Engineer: What is the target?

Analyst: It is an RNA polymerase sigma-70 factor from a Chitinophagaceae bacterium. The site is mostly helical, with hydrophobic side chains set among charged ones. All structures and binding effects here come from computation, not experiment.

Engineer: The target sequence is MLSAFLPENEKLLLEQISEDNEEAFSQVFHAYKDKLYAFIYRITESKELSSDIVQDTFLKIWELRGKLFSIENFNAYLFRMAQNQAINQLRRMSRETLILMERQKENNPSSETPEEELRYKNISAYIREIVHSLPPQQKAVYTLSREQNLKQEEIARQLQISISTVQNHMTQALRTIREKLKKRLNE

The starting design, a 64-residue minibinder with two helices, is MSFFDDDDDDDDDDEKFKAAKKLFKAIRKYRKARKKGKSGSKIVKAMKEVLKVLIEFFDLYLDP

A model of the two together, with the target as the first chain:
Amino acid sequence: MLSAFLPENEKLLLEQISEDNEEAFSQVFHAYKDKLYAFIYRITESKELSSDIVQDTFLKIWELRGKLFSIENFNAYLFRMAQNQAINQLRRMSRETLILMERQKENNPSSETPEEELRYKNISAYIREIVHSLPPQQKAVYTLSREQNLKQEEIARQLQISISTVQNHMTQALRTIREKLKKRLNE
Amino acid sequence: MSFFDDDDDDDDDDEKFKAAKKLFKAIRKYRKARKKGKSGSKIVKAMKEVLKVLIEFFDLYLDP
């Protein structure tokens, strides 16, 4: 076997995948899994996280299988999807970690920086306070996007605004959160 | 792998990778210190590092 994967075979495999062919899916998975894993591992430096992200990416590929045939550059699409999955995992871990910080119990007699400890423990609550103070449409866009994980097109539809307006509101909301959080931390 | 190819925005992609990498690492360090049940200046330092890197991450990943 001189090559594990050829471009002509890829287009055929994607067509077969769109017809629910699991063997074709397995061939595409094996052709890409190691390259995708190495790419993701450069970011996560974790074998477990990288394996999970690769698996989640291919689960999403299977869910979207009816549309794969029409994609002009599957390699680029696949790697973009894997990066997005890694960033989403990182966002989830960040939110979970902020909650853990909020619930951090202090029973250490150290007390060298008790005011700073309290400041960092309450950051999740402070972020919620900032979001509540956002202008109404910025608050709605942020909440639908980050707390309910809706895509921009769905947000635009629910709020009856353009996608570009959704993007502008999200950018402004994130800027406000960043600026206030940075000010709170005195960086 | 044209999405992260060197033709377009190599410096921006490199900064994005560095920020994501730093945040993964900071979170792992905090979670490890928390699992050990220790507190004091080590926990505060780990919390501060997560928040510092998270702010940097916001600057680079503004997409919903």
């Amino acid at each position: 076997m001189l090559s594990a994967f050829l471009p002509e075979n890829e287009k055929l495999l994607l067509e077969q995948i769109s017809e629910d062919n699991e063997e074709a899916f397995s061939q595409v998975f094996h052709a890409y899994k190691d390259k995708l894993y190495a790419f993701i591992y450069r970011i996560t430096e974790s074998k477990e996280l990288s394996s999970d992200i690769v698996q989640d990416t291919f689960l999403k590929i299977w869910e979207l299988r009816g549309k794969l045939f029409s994609i002009e550059n599957f390699n680029a699409y696949l790697f973009r999807m894997a990066q997005n999955q890694a960033i989403n995992q990182l966002r989830r871990m960040s939110r979970e970690t902020l909650i853990l910080m909020e619930r951090q119990k202090e029973n250490n007699p150290s007390s060298e920086t008790p005011e700073e400890e309290l400041r960092y423990k309450n950051i999740s609550a402070y972020i919620r306070e900032i979001v509540h103070s956002l202008p109404p449409q910025q608050k709605a866009v942020y909440t639908l996007s980050r707390e309910q994980n809706l895509k921009q097109e769905e947000i635009a539809r629910q709020l009856q605004i353009s996608i570009s307006t959704v993007q502008n509101h999200m950018t402004q909301a994130l800027r406000t959160i960043r600026e206030k959080l940075k000010k709170r931390l005195n960086e | 792998m044209s999405f992260f190819d060197d033709d377009d925005d190599d410096d921006d992609d490199d900064e994005k990778f560095k920020a994501a990498k730093k945040l993964f690492k900071a979170i792992r360090k905090y979670r490890k210190a928390r699992k050990k049940g220790k507190s004091g200046s080590k926990i505060v330092k780990a919390m501060k590092e997560v928040l510092k890197v998270l702010i940097e991450f916001f600057d680079l990943y503004l997409d919903p």

The first candidate changes the binder's second helix with Met47Ala, Lys48Arg, Leu51Thr and Leu54Val. Met47 and Leu51 rest against the target's Met101 and Tyr120, Lys48 pairs with its Glu116, and Leu54 meets its Leu98. What happens?

Analyst: Computed binding goes down sharply from the baseline, our best design so far. Ala47 loses the target's Tyr120, Thr51 loses Met101 and Leu185, Val54 only grazes Leu98, and Arg48 forms no salt bridge. The smaller side chains probably underfill a hydrophobic surface, though no single substitution can be blamed.

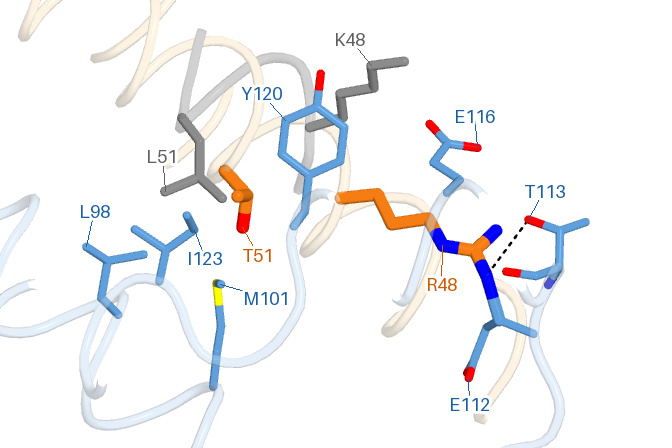
Leu51Thr and Lys48Arg near the target's Met101, Glu116 and Tyr120, with old side chains gray, new ones orange and target residues blue. These views use one predicted model apiece and draw its polar contacts as dashes; a bond that most other predictions lack is treated as absent in the text.

Engineer: What about Tyr30Gln, in the first helix? The tyrosine lies against the target's Thr97 and Met101 and hydrogen-bonds to Gln104.

Analyst: It underperforms badly in silico, and Gln30 cannot be placed reliably. Glutamine can hydrogen-bond but is shorter and lacks a broad ring, which suggests that the ring's packing or reach matters.

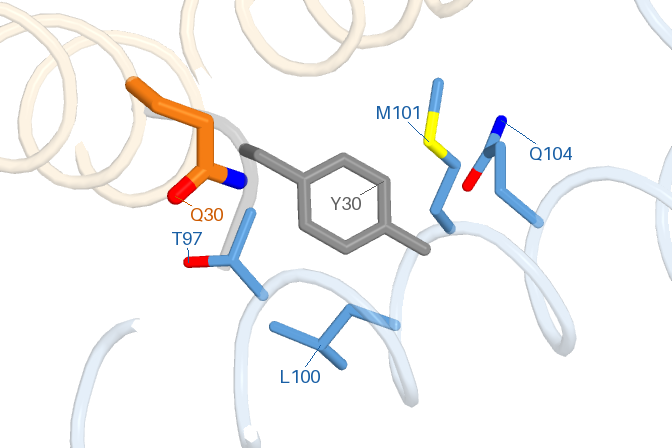
Tyr30Gln with the target's Thr97, Met101 and Gln104.

Engineer: Suppose we combine Tyr30Phe, Arg31Glu, Gly40Tyr and Phe58Ile. The binder's Arg31 forms a salt bridge with the target's Glu96 and hydrogen bonds with Thr97 and the Met93 backbone. Gly40 and Phe58 hardly reach the target.

Analyst: Computed binding goes down a long way. Phe30 still packs but cannot bond to the target's Gln104, while Glu31 loses arginine's bonds and brings negative charge near Glu96. Those losses plausibly outweigh Tyr40's new bond to the target's Asn108 backbone and Ile58's packing against Arg178 and Leu181.

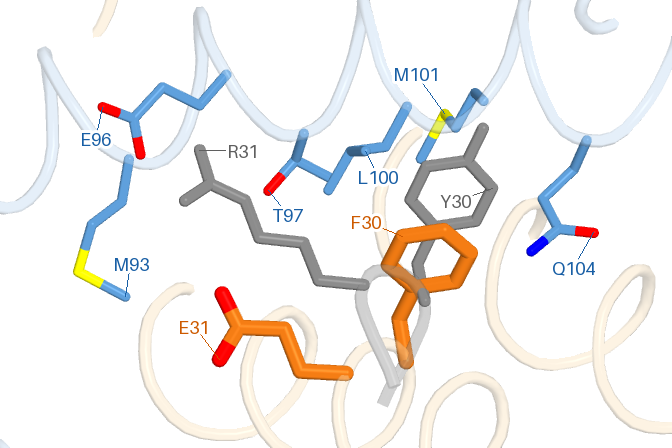
Tyr30Phe and Arg31Glu with the target's Met93, Glu96, Thr97 and Gln104.

Engineer: And Arg31Glu with Phe3Asp, Leu23Met and Lys25Arg? The binder's Leu23 touches the target's Leu90, while Phe3 and Lys25 have no lasting partners.

Analyst: This also underperforms by a wide margin in silico. Asp3 stays unengaged, Met23 keeps the target's Leu90, and Arg25 gains a salt bridge with Glu45, but Glu31 merely brushes Thr97. The charge reversal is again a suspect, although it is not isolated.

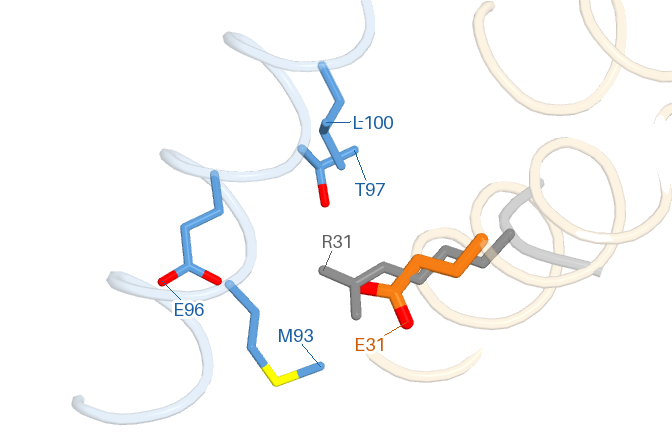
Arg31Glu with the target's Met93, Glu96 and Thr97.

Engineer: How do Phe17Tyr, Ala20Pro, Phe24Glu and Arg31Leu fare in the first helix? Phe17 contacts the target's Phe39 and Ile43, Ala20 skims Ile43, and Phe24 nestles among Ile43, Thr44, Leu49, Leu90 and Met93. Arg31 has its polar bonds.

Analyst: Computed binding goes down steeply, and no dependable pose emerges. Proline can break a helix, glutamate suits a hydrophobic patch poorly, and leucine cannot make arginine's bonds. Any of these could contribute.

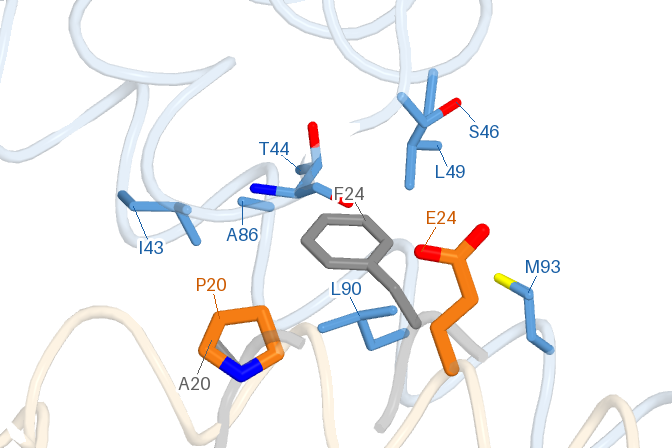
Phe24Glu and Ala20Pro with the target's Ile43, Leu49, Leu90 and Met93.

Engineer: What does Lys25Arg do alone, given that the lysine has no steady partner?

Analyst: Computed binding is essentially unchanged, so the starting design remains the baseline. Arg25 pairs with the target's Glu45, but the binder's Lys21 already does that, so another bridge may add little. This also suggests that the earlier drop with Lys25Arg comes from the accompanying substitutions.

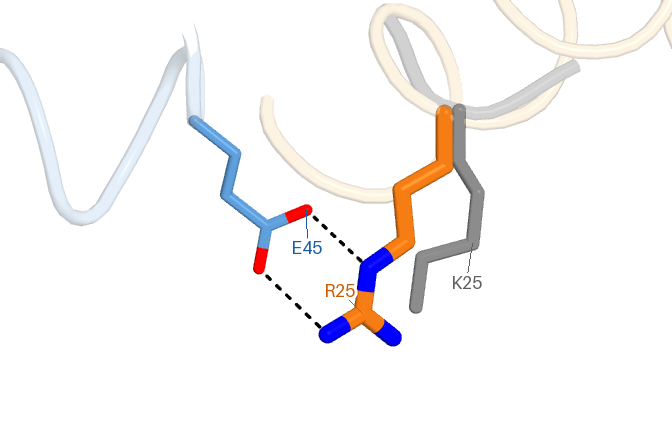
Lys25Arg with the target's Glu45.

Engineer: And Asp59Glu, in the second helix? The aspartate forms a salt bridge with the target's Arg178.

Analyst: It performs about level with the baseline in silico and is not kept. The longer Glu59 still touches the target's Arg178 but pairs with Lys182 instead, apparently an even trade.

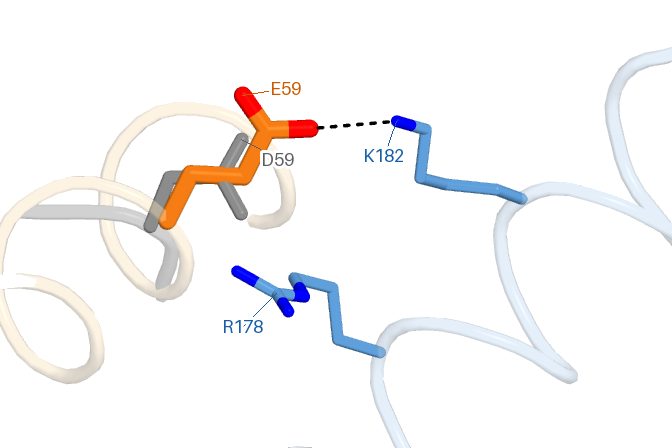
Asp59Glu with the target's Arg178 and Lys182.

Engineer: Take Leu23Met, Ile27Val, Arg34Tyr and Ile55Val. Leu23 meets the target's Leu90, Ile27 its Met93 and Ser94, and Ile55 its Leu181 and Lys182. Arg34 hydrogen-bonds to its Gln104 and Leu100 backbone.

Analyst: The result is a large drop in computed binding. Met23 and Val55 keep their partners, but Val27 loses the target's Ser94, and Tyr34 packs without hydrogen bonds. The binder's Arg31 also loses its bond to the target's Met93 backbone. Together, these changes may loosen the first helix's hold.

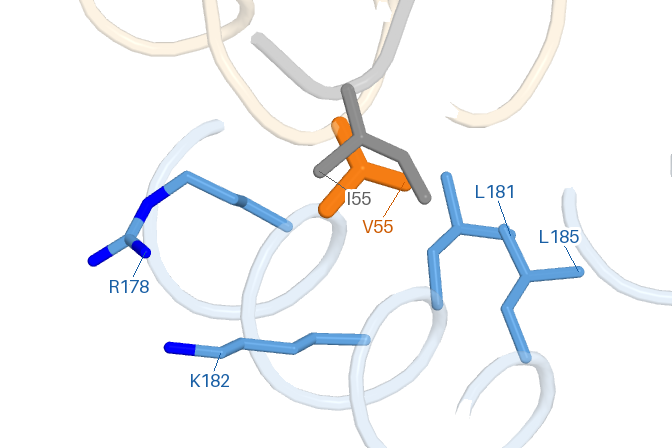
Ile55Val with the target's Leu181 and Lys182.

Engineer: What about Asp10Ser, Gly40Arg, Ser41Lys and Phe58Glu? Asp10 has no steady contact. In the second helix, Gly40 grazes the target's Glu106 and Asn108, Ser41 its Glu112, and Phe58 its Arg146 and Leu174.

Analyst: Computed binding goes up, and all four substitutions enter the baseline. Arg40 pairs with the target's Glu117 and bonds to the Asn108 backbone, while Glu58 forms salt bridges with Arg91 and Arg146. Lys41 makes only glancing contact, and Ser10 nothing steady. Complementary charges at underused positions probably help, but the credit belongs to the group.

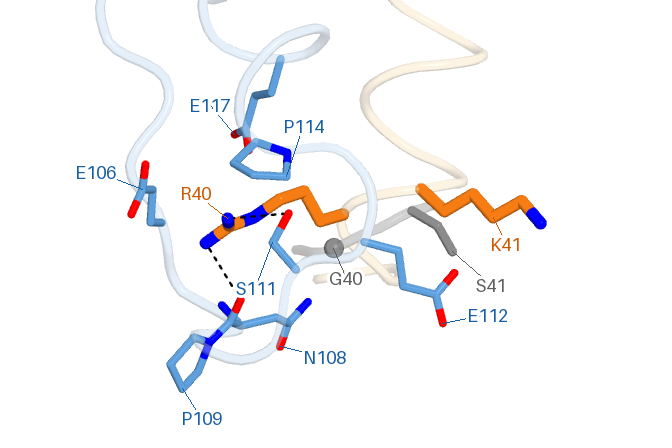
Gly40Arg and Ser41Lys with the target's Glu106, Asn108, Glu112 and Glu117.

Engineer: On that baseline, how does Arg34Trp do? The arginine still bonds to the target's Gln104 and Leu100 backbone.

Analyst: It underperforms in silico. Trp34 lies against both residues but hydrogen-bonds to neither. Packing alone seems a poor replacement for arginine's flexible reach and hydrogen-bond donors.

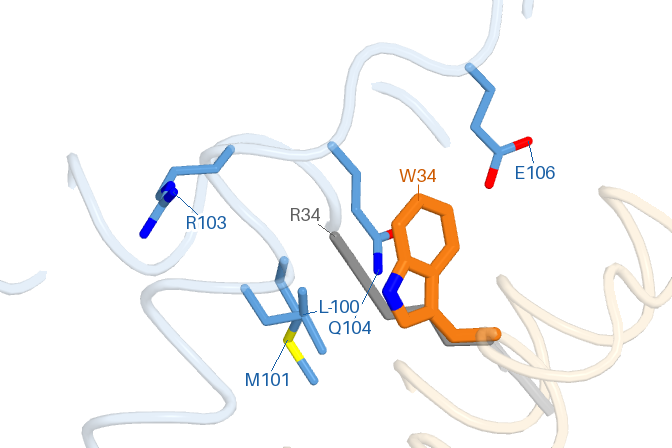
Arg34Trp with the target's Leu100 and Gln104.

Engineer: Consider Phe4Met, Arg34Leu, Lys48Tyr and Phe57Thr. Besides Arg34's bonds, Phe4 touches the target's Gln83, Lys48 its Glu116 and Tyr120, and Phe57 its Ile87, Leu90 and Arg91.

Analyst: Computed binding goes down heavily. Met4 and Thr57 lose steady contact, Leu34 only leans on the target's Gln104, and Tyr48 trades its partners for Leu185. Losing aromatic packing and polar bonds together is the likely cost.

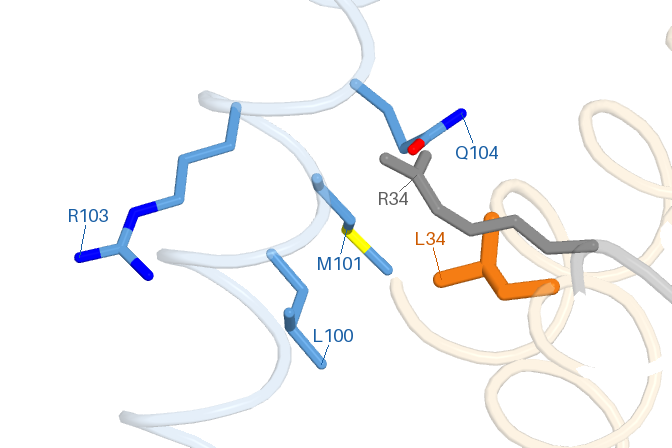
Arg34Leu with the target's Leu100 and Gln104.

Engineer: And Leu23Gln, where the first-helix leucine rests on the target's Leu90?

Analyst: The candidate underperforms the baseline in silico, even though Gln23 keeps that contact and adds a hydrogen bond to the target's Ser94. The bond may not repay the cost of taking an amide out of water and setting it beside a leucine.

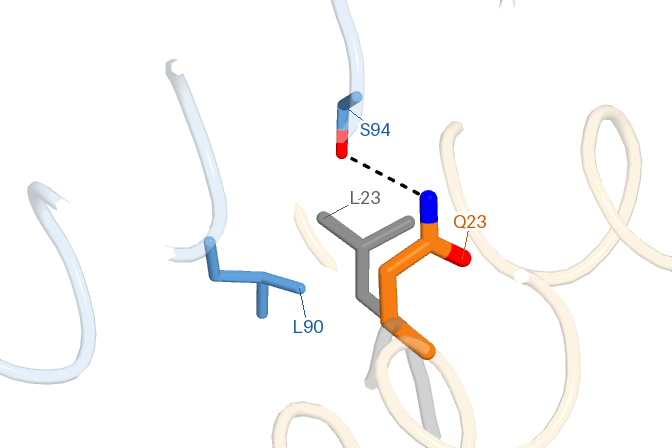
Leu23Gln with the target's Leu90 and Ser94.

Engineer: What does Lys48Leu do? That second-helix lysine pairs with the target's Glu116 and lies against Tyr120.

Analyst: It outperforms the baseline in silico and is carried forward. The pose shifts, and Leu48 settles against the target's Leu181 and Lys182. The binder's Arg40 and Lys41 now meet the target's Tyr120, which Leu51 leaves, and Val44 moves from the target's Glu116 and Glu117 to Ile123. Leucine probably favors a better hydrophobic seating of the helix, worth more than the lost salt bridge.

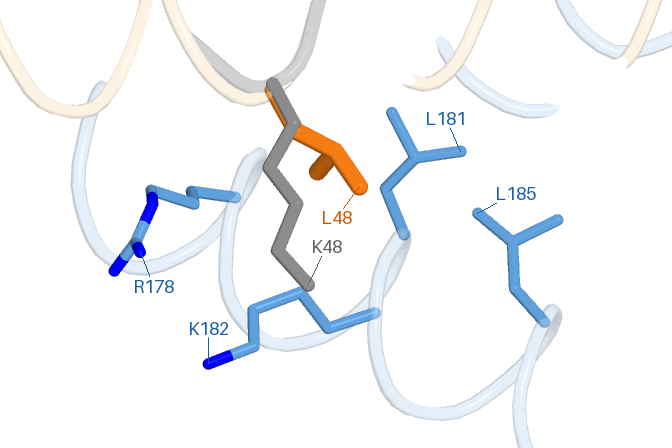
Lys48Leu with the target's Leu181 and Lys182, the old binder laid onto the new pose.

Engineer: How about Leu23Tyr, again at the contact with the target's Leu90?

Analyst: Computed binding goes down. Tyr23 still touches that leucine, so the contacts do not explain the drop. Together with the glutamine result, it suggests a preference for a compact, nonpolar side chain.

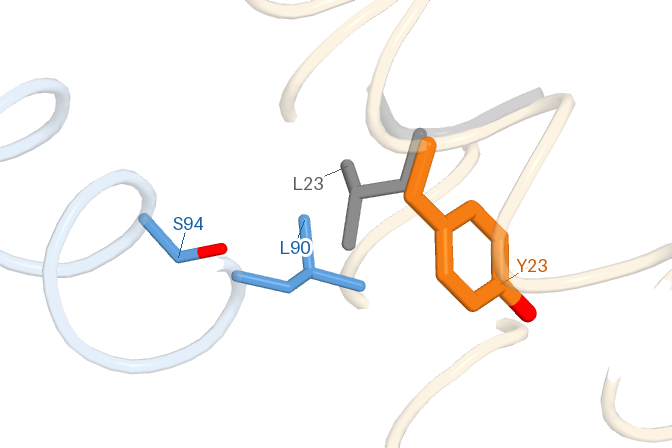
Leu23Tyr with the target's Leu90 and Ser94.

Engineer: And Ala20Val? This first-helix alanine just skims the target's Ile43, Ile87 and Leu90.

Analyst: Computed binding holds about steady, and the baseline stays. Val20 packs more fully against the target's Ile43 and Leu90, but valine's weaker preference for helices may offset that.

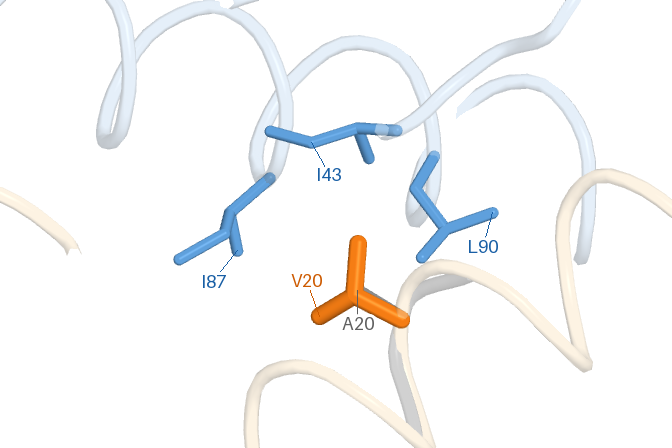
Ala20Val with the target's Ile43, Ile87 and Leu90.

Engineer: What about Met1Ser, Arg28Leu, Val44Phe and Met47Gln? Met1 has no steady partner, and Arg28 bonds to the target's Thr44 backbone and Glu45. Val44 contacts its Tyr120, Ile123 and Leu185, and Met47 its Met101 and Ile123.

Analyst: This underperforms in silico. Ser1 stays unengaged, Leu28 exchanges polar bonds for contact with the target's Leu49, Phe44 swaps Leu185 for Arg184, and Gln47 puts an amide against methionine's hydrophobic partners. The pose shifts, and the binder's Leu48 leaves the target's Leu181 and Lys182. Any of these interface changes could contribute.

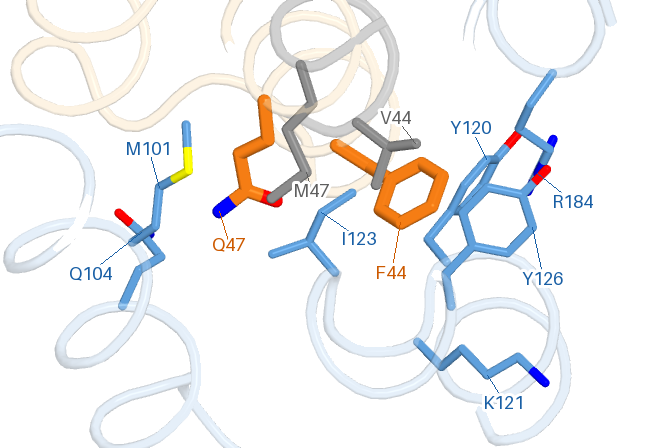
Val44Phe and Met47Gln with the target's Met101, Tyr120, Ile123 and Arg184.

Engineer: Which design is best overall?

Analyst: The one carrying Asp10Ser, Gly40Arg, Ser41Lys, Lys48Leu and Phe58Glu. It far outperforms the start in silico, with a confidently predicted interface. Its sequence is MSFFDDDDDSDDDDEKFKAAKKLFKAIRKYRKARKKGKSRKKIVKAMLEVLKVLIEFEDLYLDP

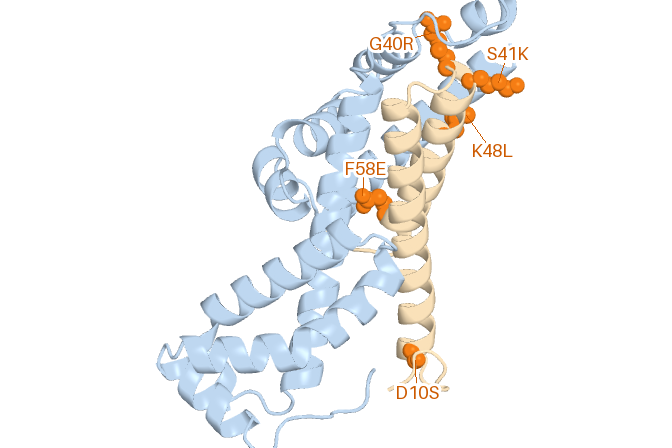
The final complex, with the target pale blue, the binder pale orange and side chains that differ from the start as orange spheres.

Engineer: So what does this target want from a binder?

Analyst: On the binder's first helix, the predictions favor Leu23 against the target's Leu90, Tyr30 across Thr97 and Met101, and Arg34 bonding to the Leu100 backbone. They also support Phe24 in the patch around the target's Ile43 and Arg31 beside Glu96, though that evidence comes from combined substitutions.

On the second helix, they favor Leu48 against the target's Leu181 and Lys182, within a hydrophobic face formed by the binder's Val44, Met47, Leu51, Leu54, Ile55 and Phe57. Complementary charges flank it: the binder's Arg40 and Lys41 pair with the target's Glu106, Glu117 and Glu116, and its Glu58 with the target's Arg91.

They weigh against shrinking that face, putting polar groups on hydrophobic patches, placing an acid near the target's Glu96, or trading the bonding arginines for hydrophobic bulk. An extra salt bridge or hydrogen bond does not by itself guarantee better predicted binding.